A minibinder for a Hyphomicrobiales mobilization protein

How does a small protein hold on to helices that mix oily side chains with charged ones? Covering a nonpolar surface frees ordered water, but covering a charge is costly unless a partner replaces the water it loses. That is the problem at this site on a mobilization protein from Hyphomicrobiales. Every structure and outcome here is a computed prediction, with no binding measurements behind it.

The target sequence is: MASNKQQAERLRKQRERQKEYRDRLRAERKPTRDDVARVFLHFMIAKAMRSGNQDGMEKLIDMLLDGLAAQGFDKDASLDVIDDLIDRYTKRGGISDAKCI

The starting binder has 68 residues and three helices: SLFAYLFKNAGSSSSFITLMAKMMNKLEEQLEASEKGDDDAFTPEEKKIARALLKLGEEILEEEIKKQ

The predicted pose of the binder on its target:
């Protein structure tokens, strides 16, 4: 039979596990910085595509390339990734508009 | 995807802050131009979303700056 000291320690550990569980759930529900940046980028691209603003799209691409180059990414590789993203968006405006980036 | 590529090596707060701030500044410029009638690129729904995103971005940047 567990002593009162052993019972108190089990209750303390149970409360610690419950707190850790609640904190993890809140973190999992809270958007990360990367989630926010993804939504930001998606919104800016979607708006440029909807409006047909080619100049705005080119300026957005230039901003992304400059930022990637500043972080040491290869420009040719960066452009390939950007082109692939824009191609998927263009196809989204057609028959396959249900697909996400 | 582009996002994964953009942020794969952006583990440093400084890199994230720089890129996020650039996106926020660009969106603010577009929103201001739209409100002055110089740019008709926003629907009313998009303006609402843009303001919410700018608010959220400010909170995220503030938190990220605290890590420095």

Each mutant is built from the best design so far and compared with it. Swaps always refer to the binder.

Problem: What happens with K26M, in the second helix?

Solution: The mutant ranks better and becomes the best design so far. The binder's Lys26 touched the target's Met44, while methionine also reaches Lys59, Leu60 and Met63. A flexible, uncharged chain probably suits this largely oily patch better than one ending in a charge. Elsewhere, the binder's Leu19 and Leu54 gain contacts, and its Ala10 loses a backbone hydrogen bond.

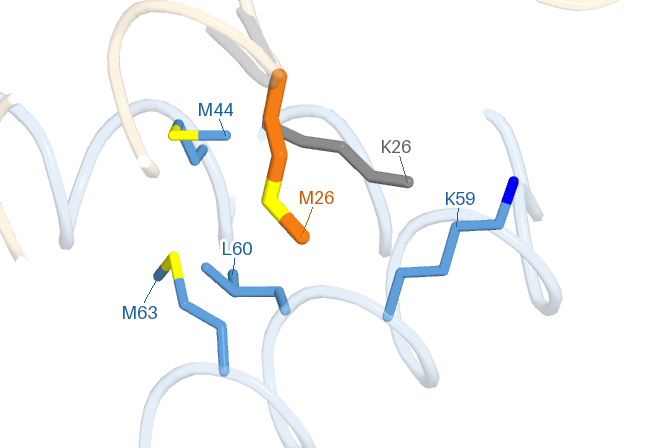
K26M beside target Met44, Lys59, Leu60 and Met63, with the old side chain gray, the new one orange and the target's residues blue. Dashes in these pictures mark polar contacts in a single prediction; the text follows the consensus of the predictions, so the two can differ.

Problem: How does A52L, in the third helix, fare?

Solution: It ranks about the same and is not kept. Neither alanine nor leucine makes lasting contact with the target, so the extra nonpolar bulk seems to have nothing to cover.

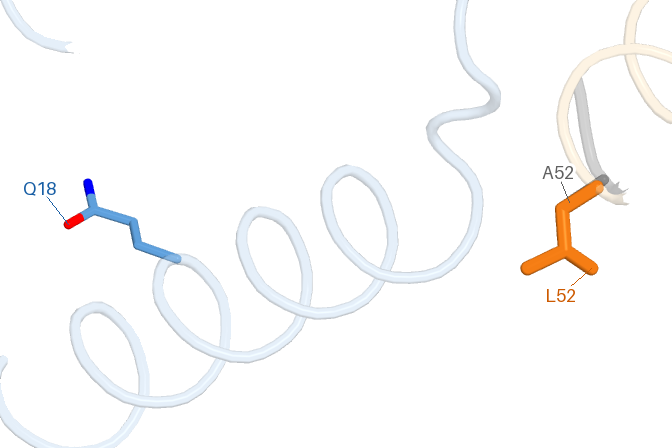
A52L, shown with the target's Gln18.

Problem: What does M23R do in the second helix?

Solution: It scores far below the best design so far and is dropped. The binder's Met23 lay among the target's Ala37, Phe40, Leu41, Met44 and Met63, whereas the arginine mutant cannot be placed reliably on the target. The likely cause is a charge forced into a nonpolar pocket with nothing to neutralize it.

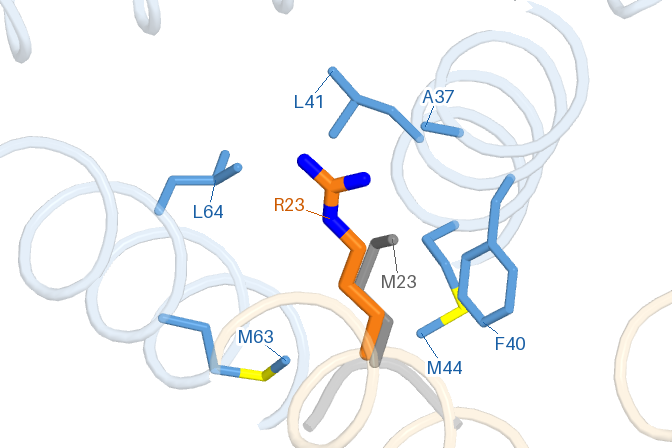
M23R with the target's Ala37, Phe40, Leu41, Met44, Met63 and Leu64.

Problem: What about K55R, in the third helix?

Solution: The ranking hardly moves, and the lysine stays. The swap preserves the positive charge, and neither side chain settles against the target.

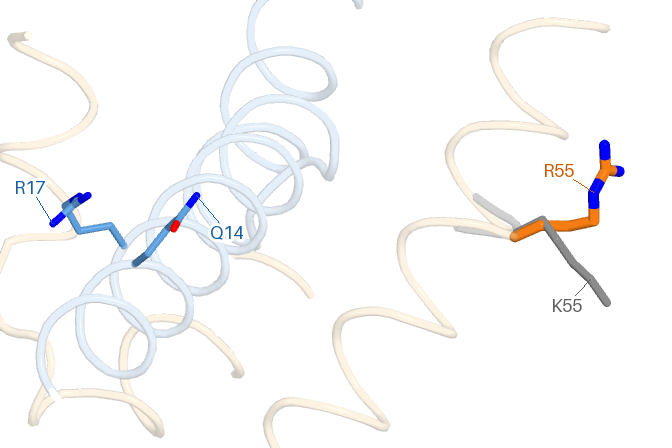
K55R, shown with the target's Gln14 and Arg17.

Problem: What follows from E59Q, in the same helix?

Solution: This mutant scores level with the best design so far and is set aside. The binder's Glu59 had no regular partner on the target, and neutral glutamine finds none either.

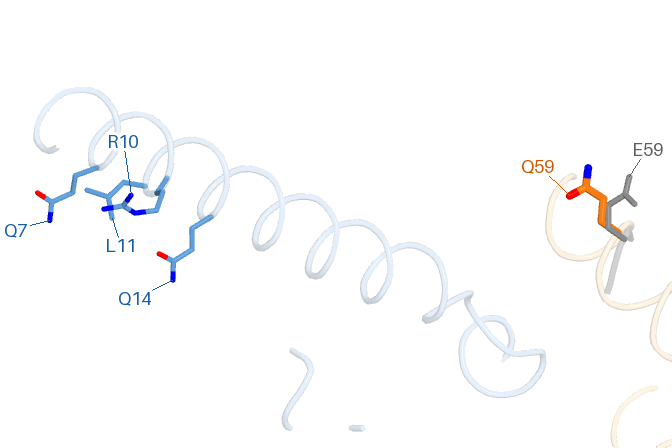
E59Q with the target's Gln7, Arg10, Leu11 and Gln14.

Problem: How does E64D, late in the third helix, compare?

Solution: It is predicted to bind worse, so glutamate remains. The binder's Glu64 both lay against the target's Arg33 and formed a salt bridge with it. Aspartate, a carbon shorter, keeps the bridge but loses the packing, and the binder's Met23 slips off the target's Ala37. Reach appears to matter alongside charge.

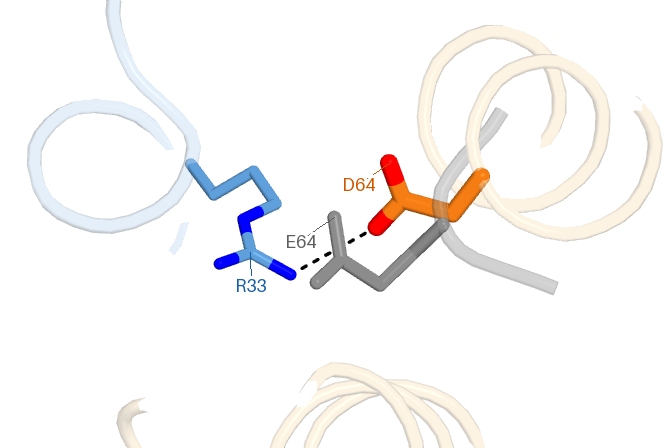
E64D beside the target's Arg33.

Problem: What comes of L2N+L19Y+E46P+L53M, spread over all three helices?

Solution: The mutant ranks far worse and is discarded. The binder shifts on the target. Its Asn2 gives up leucine's hold on the target's Val81 and Leu85, while its Pro46 only grazes Phe43, losing glutamate's contact with Lys47 and salt bridge to Arg50. The binder's Tyr19 adds a hydrogen bond to the backbone of the target's Gly67, and its Met53 still meets Phe40 and Phe43. The losses plausibly outweigh the gain, but no single swap can be blamed.

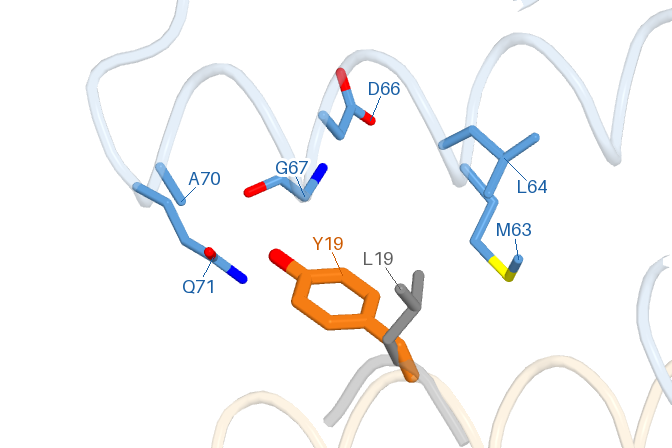
L19Y with nearby target residues, including Met63, Leu64, Gly67 and Gln71.

Problem: Where does S15N+Q30F+E46A+E64R, in the second and third helices, rank?

Solution: It ranks far worse and is not kept. No dependable binding arrangement emerges. The binder's Ser15 had touched the target's Gln71, and its Gln30 had only brushed the surface. Its Glu46 and Glu64 had paired with the target's Arg50 and Arg33. Removing one negative charge and reversing the other is a reasonable suspect, though the swaps are not tested separately.

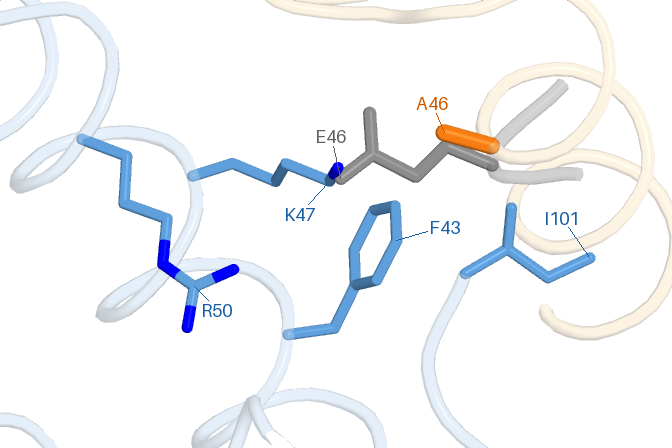
E46A with the target's Phe43, Lys47, Arg50 and Ile101.

Problem: What is the effect of L19M, in the second helix?

Solution: Predicted binding is better, and this becomes the best design so far. The binder's Leu19 rested on the target's Met63, whereas methionine lies against Leu64 and Gly67. Glycine has no side chain, so it leaves a hollow in the helix surface that unbranched methionine may follow more closely. The binder's Leu6 also picks up the target's Val81.

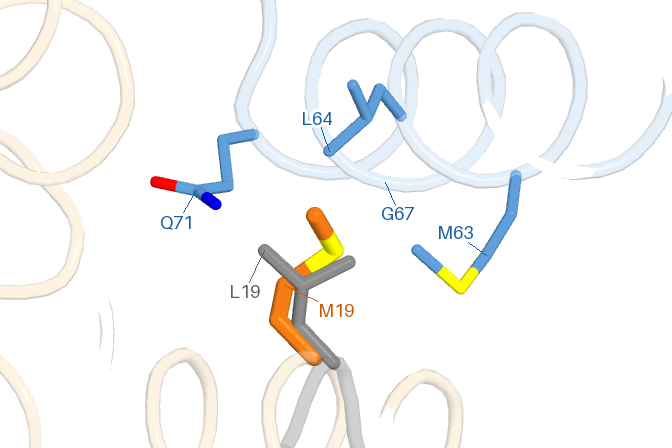
L19M with the target's Met63, Leu64, Gly67 and Gln71.

Problem: How does A10Y+M23V+E46D+L56M, in a loop and two helices, turn out?

Solution: It scores below the best design so far and is dropped. The binder's Val23 keeps the target's Phe40 and Met63 but no longer reaches Ala37, Leu41 or Met44. Its Asp46 retains the salt bridge to the target's Arg50 but leaves Lys47. Its Tyr10 lacks the backbone hydrogen bond to the target's Arg33 that Ala10 had regained, and its Ala41 loses one to Arg50. The binder's Met56 meets the target's Val36 as leucine did. An underfilled pocket around position 23 may contribute, among other causes.

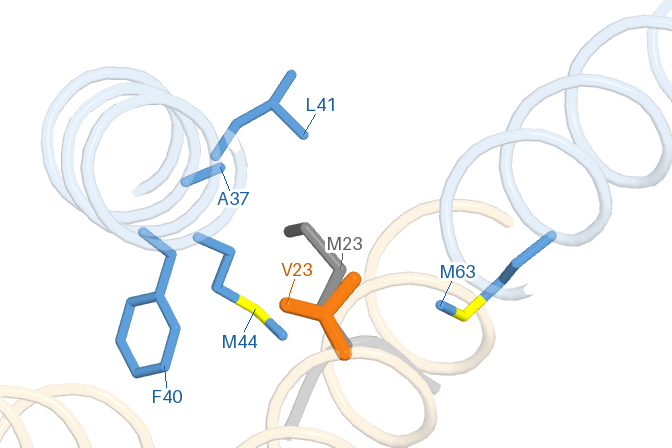
M23V with the target's Ala37, Phe40, Leu41, Met44 and Met63.

Problem: What does I49Q do in the third helix?

Solution: The mutant ranks about the same and is not carried forward. Glutamine lies against the target's Phe43 as isoleucine did. Perhaps its carbon stem supplies enough contact while its amide stays in water.

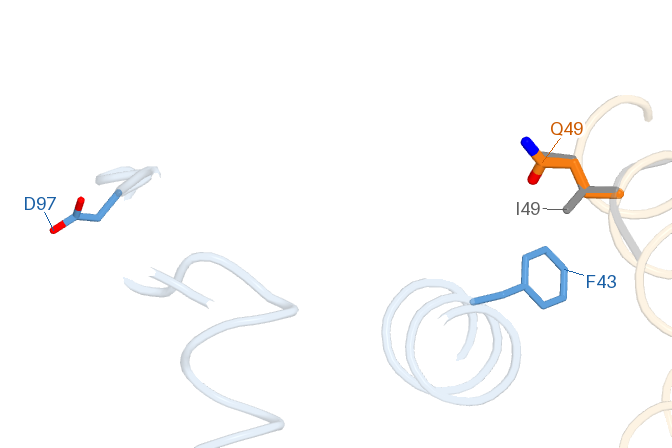
I49Q with the target's Phe43 and Asp97.

Problem: What happens with L2I+L27N+A41I+L53F, across the helices and a loop?

Solution: It ranks far worse and is discarded. The prediction offers no trustworthy complex. Previously, the binder's Leu27 and Leu53 both covered the target's Phe40 and Phe43, its Leu2 touched Val81, Asp84 and Arg88, and its Ala41 backbone bonded to Arg50. Polar asparagine and bulky phenylalanine could each upset the fit against the aromatic rings, but their shares are unknown.

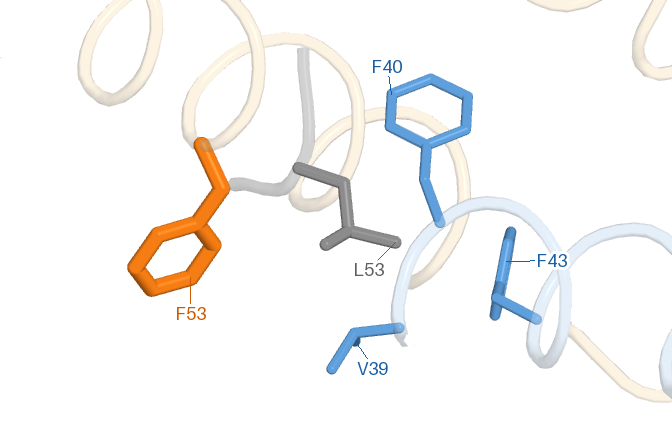
L53F laid onto the earlier design's pose, with the target's Val39, Phe40 and Phe43.

Problem: How does M24F, in the second helix, fare?

Solution: It is predicted to bind far worse, and methionine stays. Both side chains contact the target's Phe40, but with phenylalanine the whole binder moves. Its Phe3 leaves the target's Ala37 and Arg38, and its Leu2 leaves Arg88, although its Met26 and Leu53 gain contacts. A rigid ring probably cannot fit where methionine bends into place.

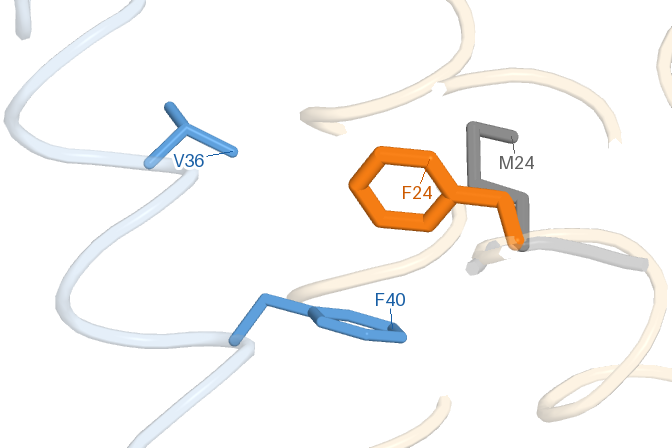
M24F with the target's Val36 and Phe40.

Problem: What comes of L2Y+F3Y+M24L+M26K, in the first two helices?

Solution: The mutant scores far below the best design so far and is set aside. Its position on the target is too uncertain to read new contacts. The binder's Leu2 and Phe3 had covered a surface including the target's Leu41, Val81 and Leu85, and its Met24 had touched Phe40. Restoring the binder's Lys26 undoes an earlier gain, and the added hydroxyls and branched leucine may cost more besides.

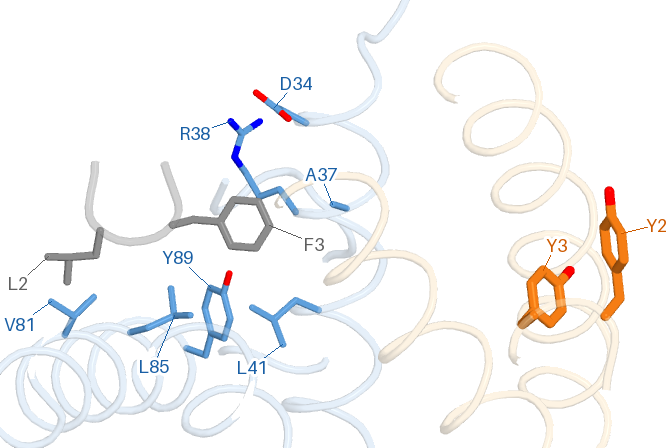
F3Y and L2Y laid onto the earlier design's pose, with target residues including Ala37, Arg38, Leu41, Val81 and Leu85.

Problem: What about F7Y, in the first helix?

Solution: There is no clear change in rank, and phenylalanine is retained. The binder's Phe7 touched the target's Ala37 and Leu41, while tyrosine holds no consistent contact. The contacts do not explain why that loss costs so little.

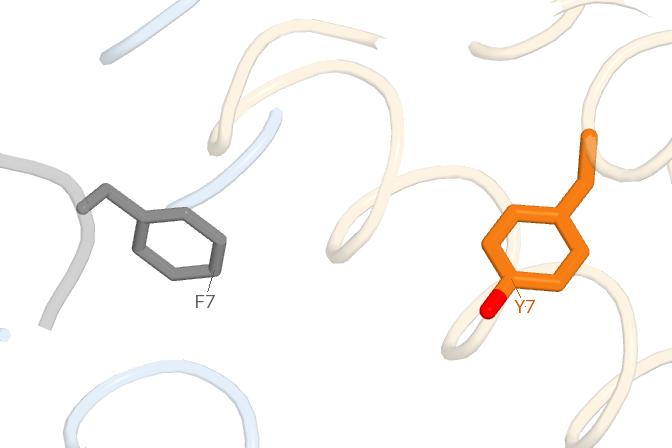
F7Y, with no target residue close enough to be drawn.

Problem: Where does Y5A+K22R+L56A+I60V, involving every helix, rank?

Solution: It ranks better, and all four swaps are carried forward. The binder's Arg22 keeps lysine's contact with the target's Met63 and adds a salt bridge to Asp66. Its Ala5 gives up tyrosine's contacts with the target's Phe73 and Val81, its Ala56 now only skims Val36, and its Val60 meets Arg33 and Val36 as isoleucine did. Contacts rearrange nearby, with the binder's Leu2, Leu6 and Met20 gaining the target's Leu68, Gly67 and Val36, respectively, as a few others lapse. The new bridge or a closer seating could be responsible, but neither is isolated.

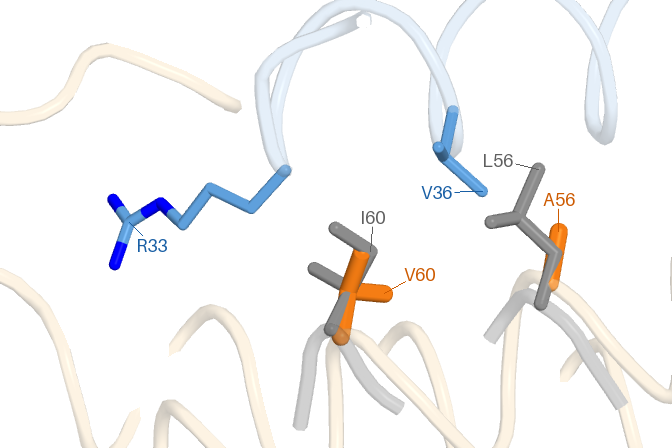
I60V and L56A with the target's Arg33 and Val36.

Problem: What is the effect of A21L, in the second helix?

Solution: The two designs score about alike, so alanine stays. Neither side chain engages the target, and the small gains and losses elsewhere apparently cancel.

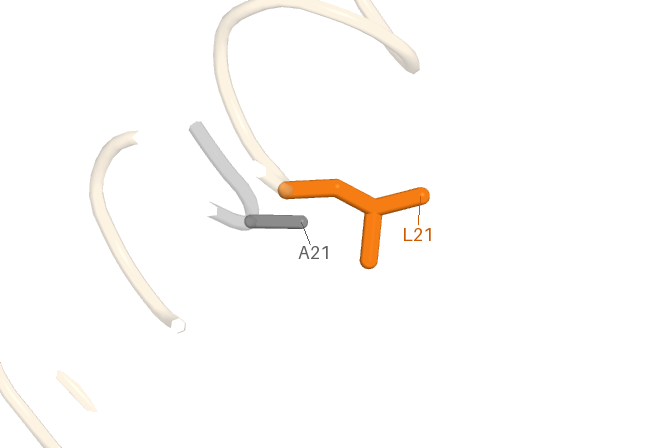
A21L, with no target residue near enough to be shown.

Problem: How does L54P, in the third helix, compare?

Solution: It ranks worse and is dropped. Leucine and proline both make only glancing contact with the target's Phe40. Further off, the binder's Thr43 gains the target's Arg50 and its Leu6 loses Gly67. Proline cannot donate a backbone hydrogen bond, so the cost more likely comes from disturbing the binder's own helix.

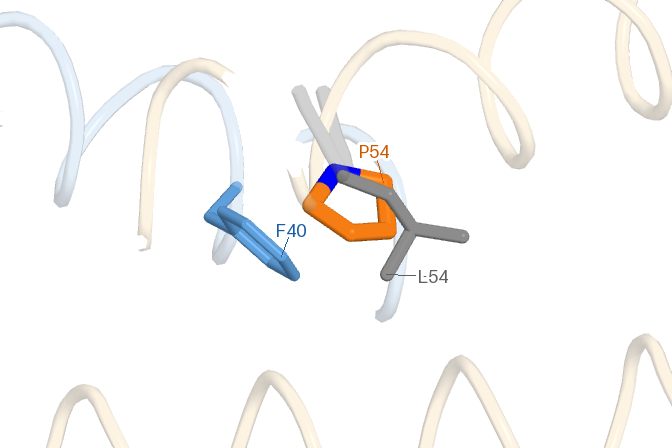
L54P beside the target's Phe40.

The best design overall carries Y5A+L19M+K22R+K26M+L56A+I60V. It ranks far better than the starting binder, and its interface is predicted with confidence.

Its sequence is: SLFAALFKNAGSSSSFITMMARMMNMLEEQLEASEKGDDDAFTPEEKKIARALLKAGEEVLEEEIKKQ

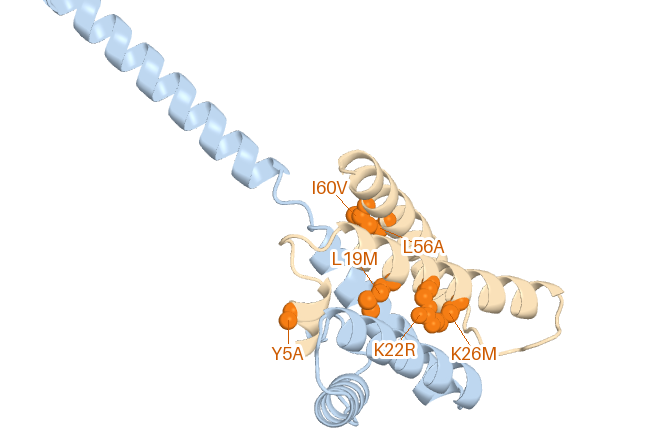
The final complex, with the target pale blue, the binder pale orange and the side chains that differ from the start as orange spheres.

What does this target want from a binder? The predictions favor flexible, nonpolar side chains along the binder's second helix. Methionines at 19, 20, 23, 24 and 26 cover the surface around the target's Phe40, Met44, Met63 and Leu64, with single swaps supporting that choice at 19, 23, 24 and 26. The binder's Leu27 and Leu53 lie over the target's Phe40 and Phe43, while its Leu2, Phe3 and Leu6 extend the cover to Leu41, Leu68 and Val81.

Around that core, the predictions favor long side chains of complementary charge: binder Glu64 for target Arg33 and, on evidence from combined swaps only, binder Glu46 for target Arg50 and binder Arg22 for target Asp66. Binder positions 7, 21, 49, 52, 55 and 59 tolerate the swaps tried, without benefit. The changes to avoid, by these predictions, are a positive charge at 23 or 26, a rigid ring at 24, a shorter acid at 64 and proline within the helix at 54.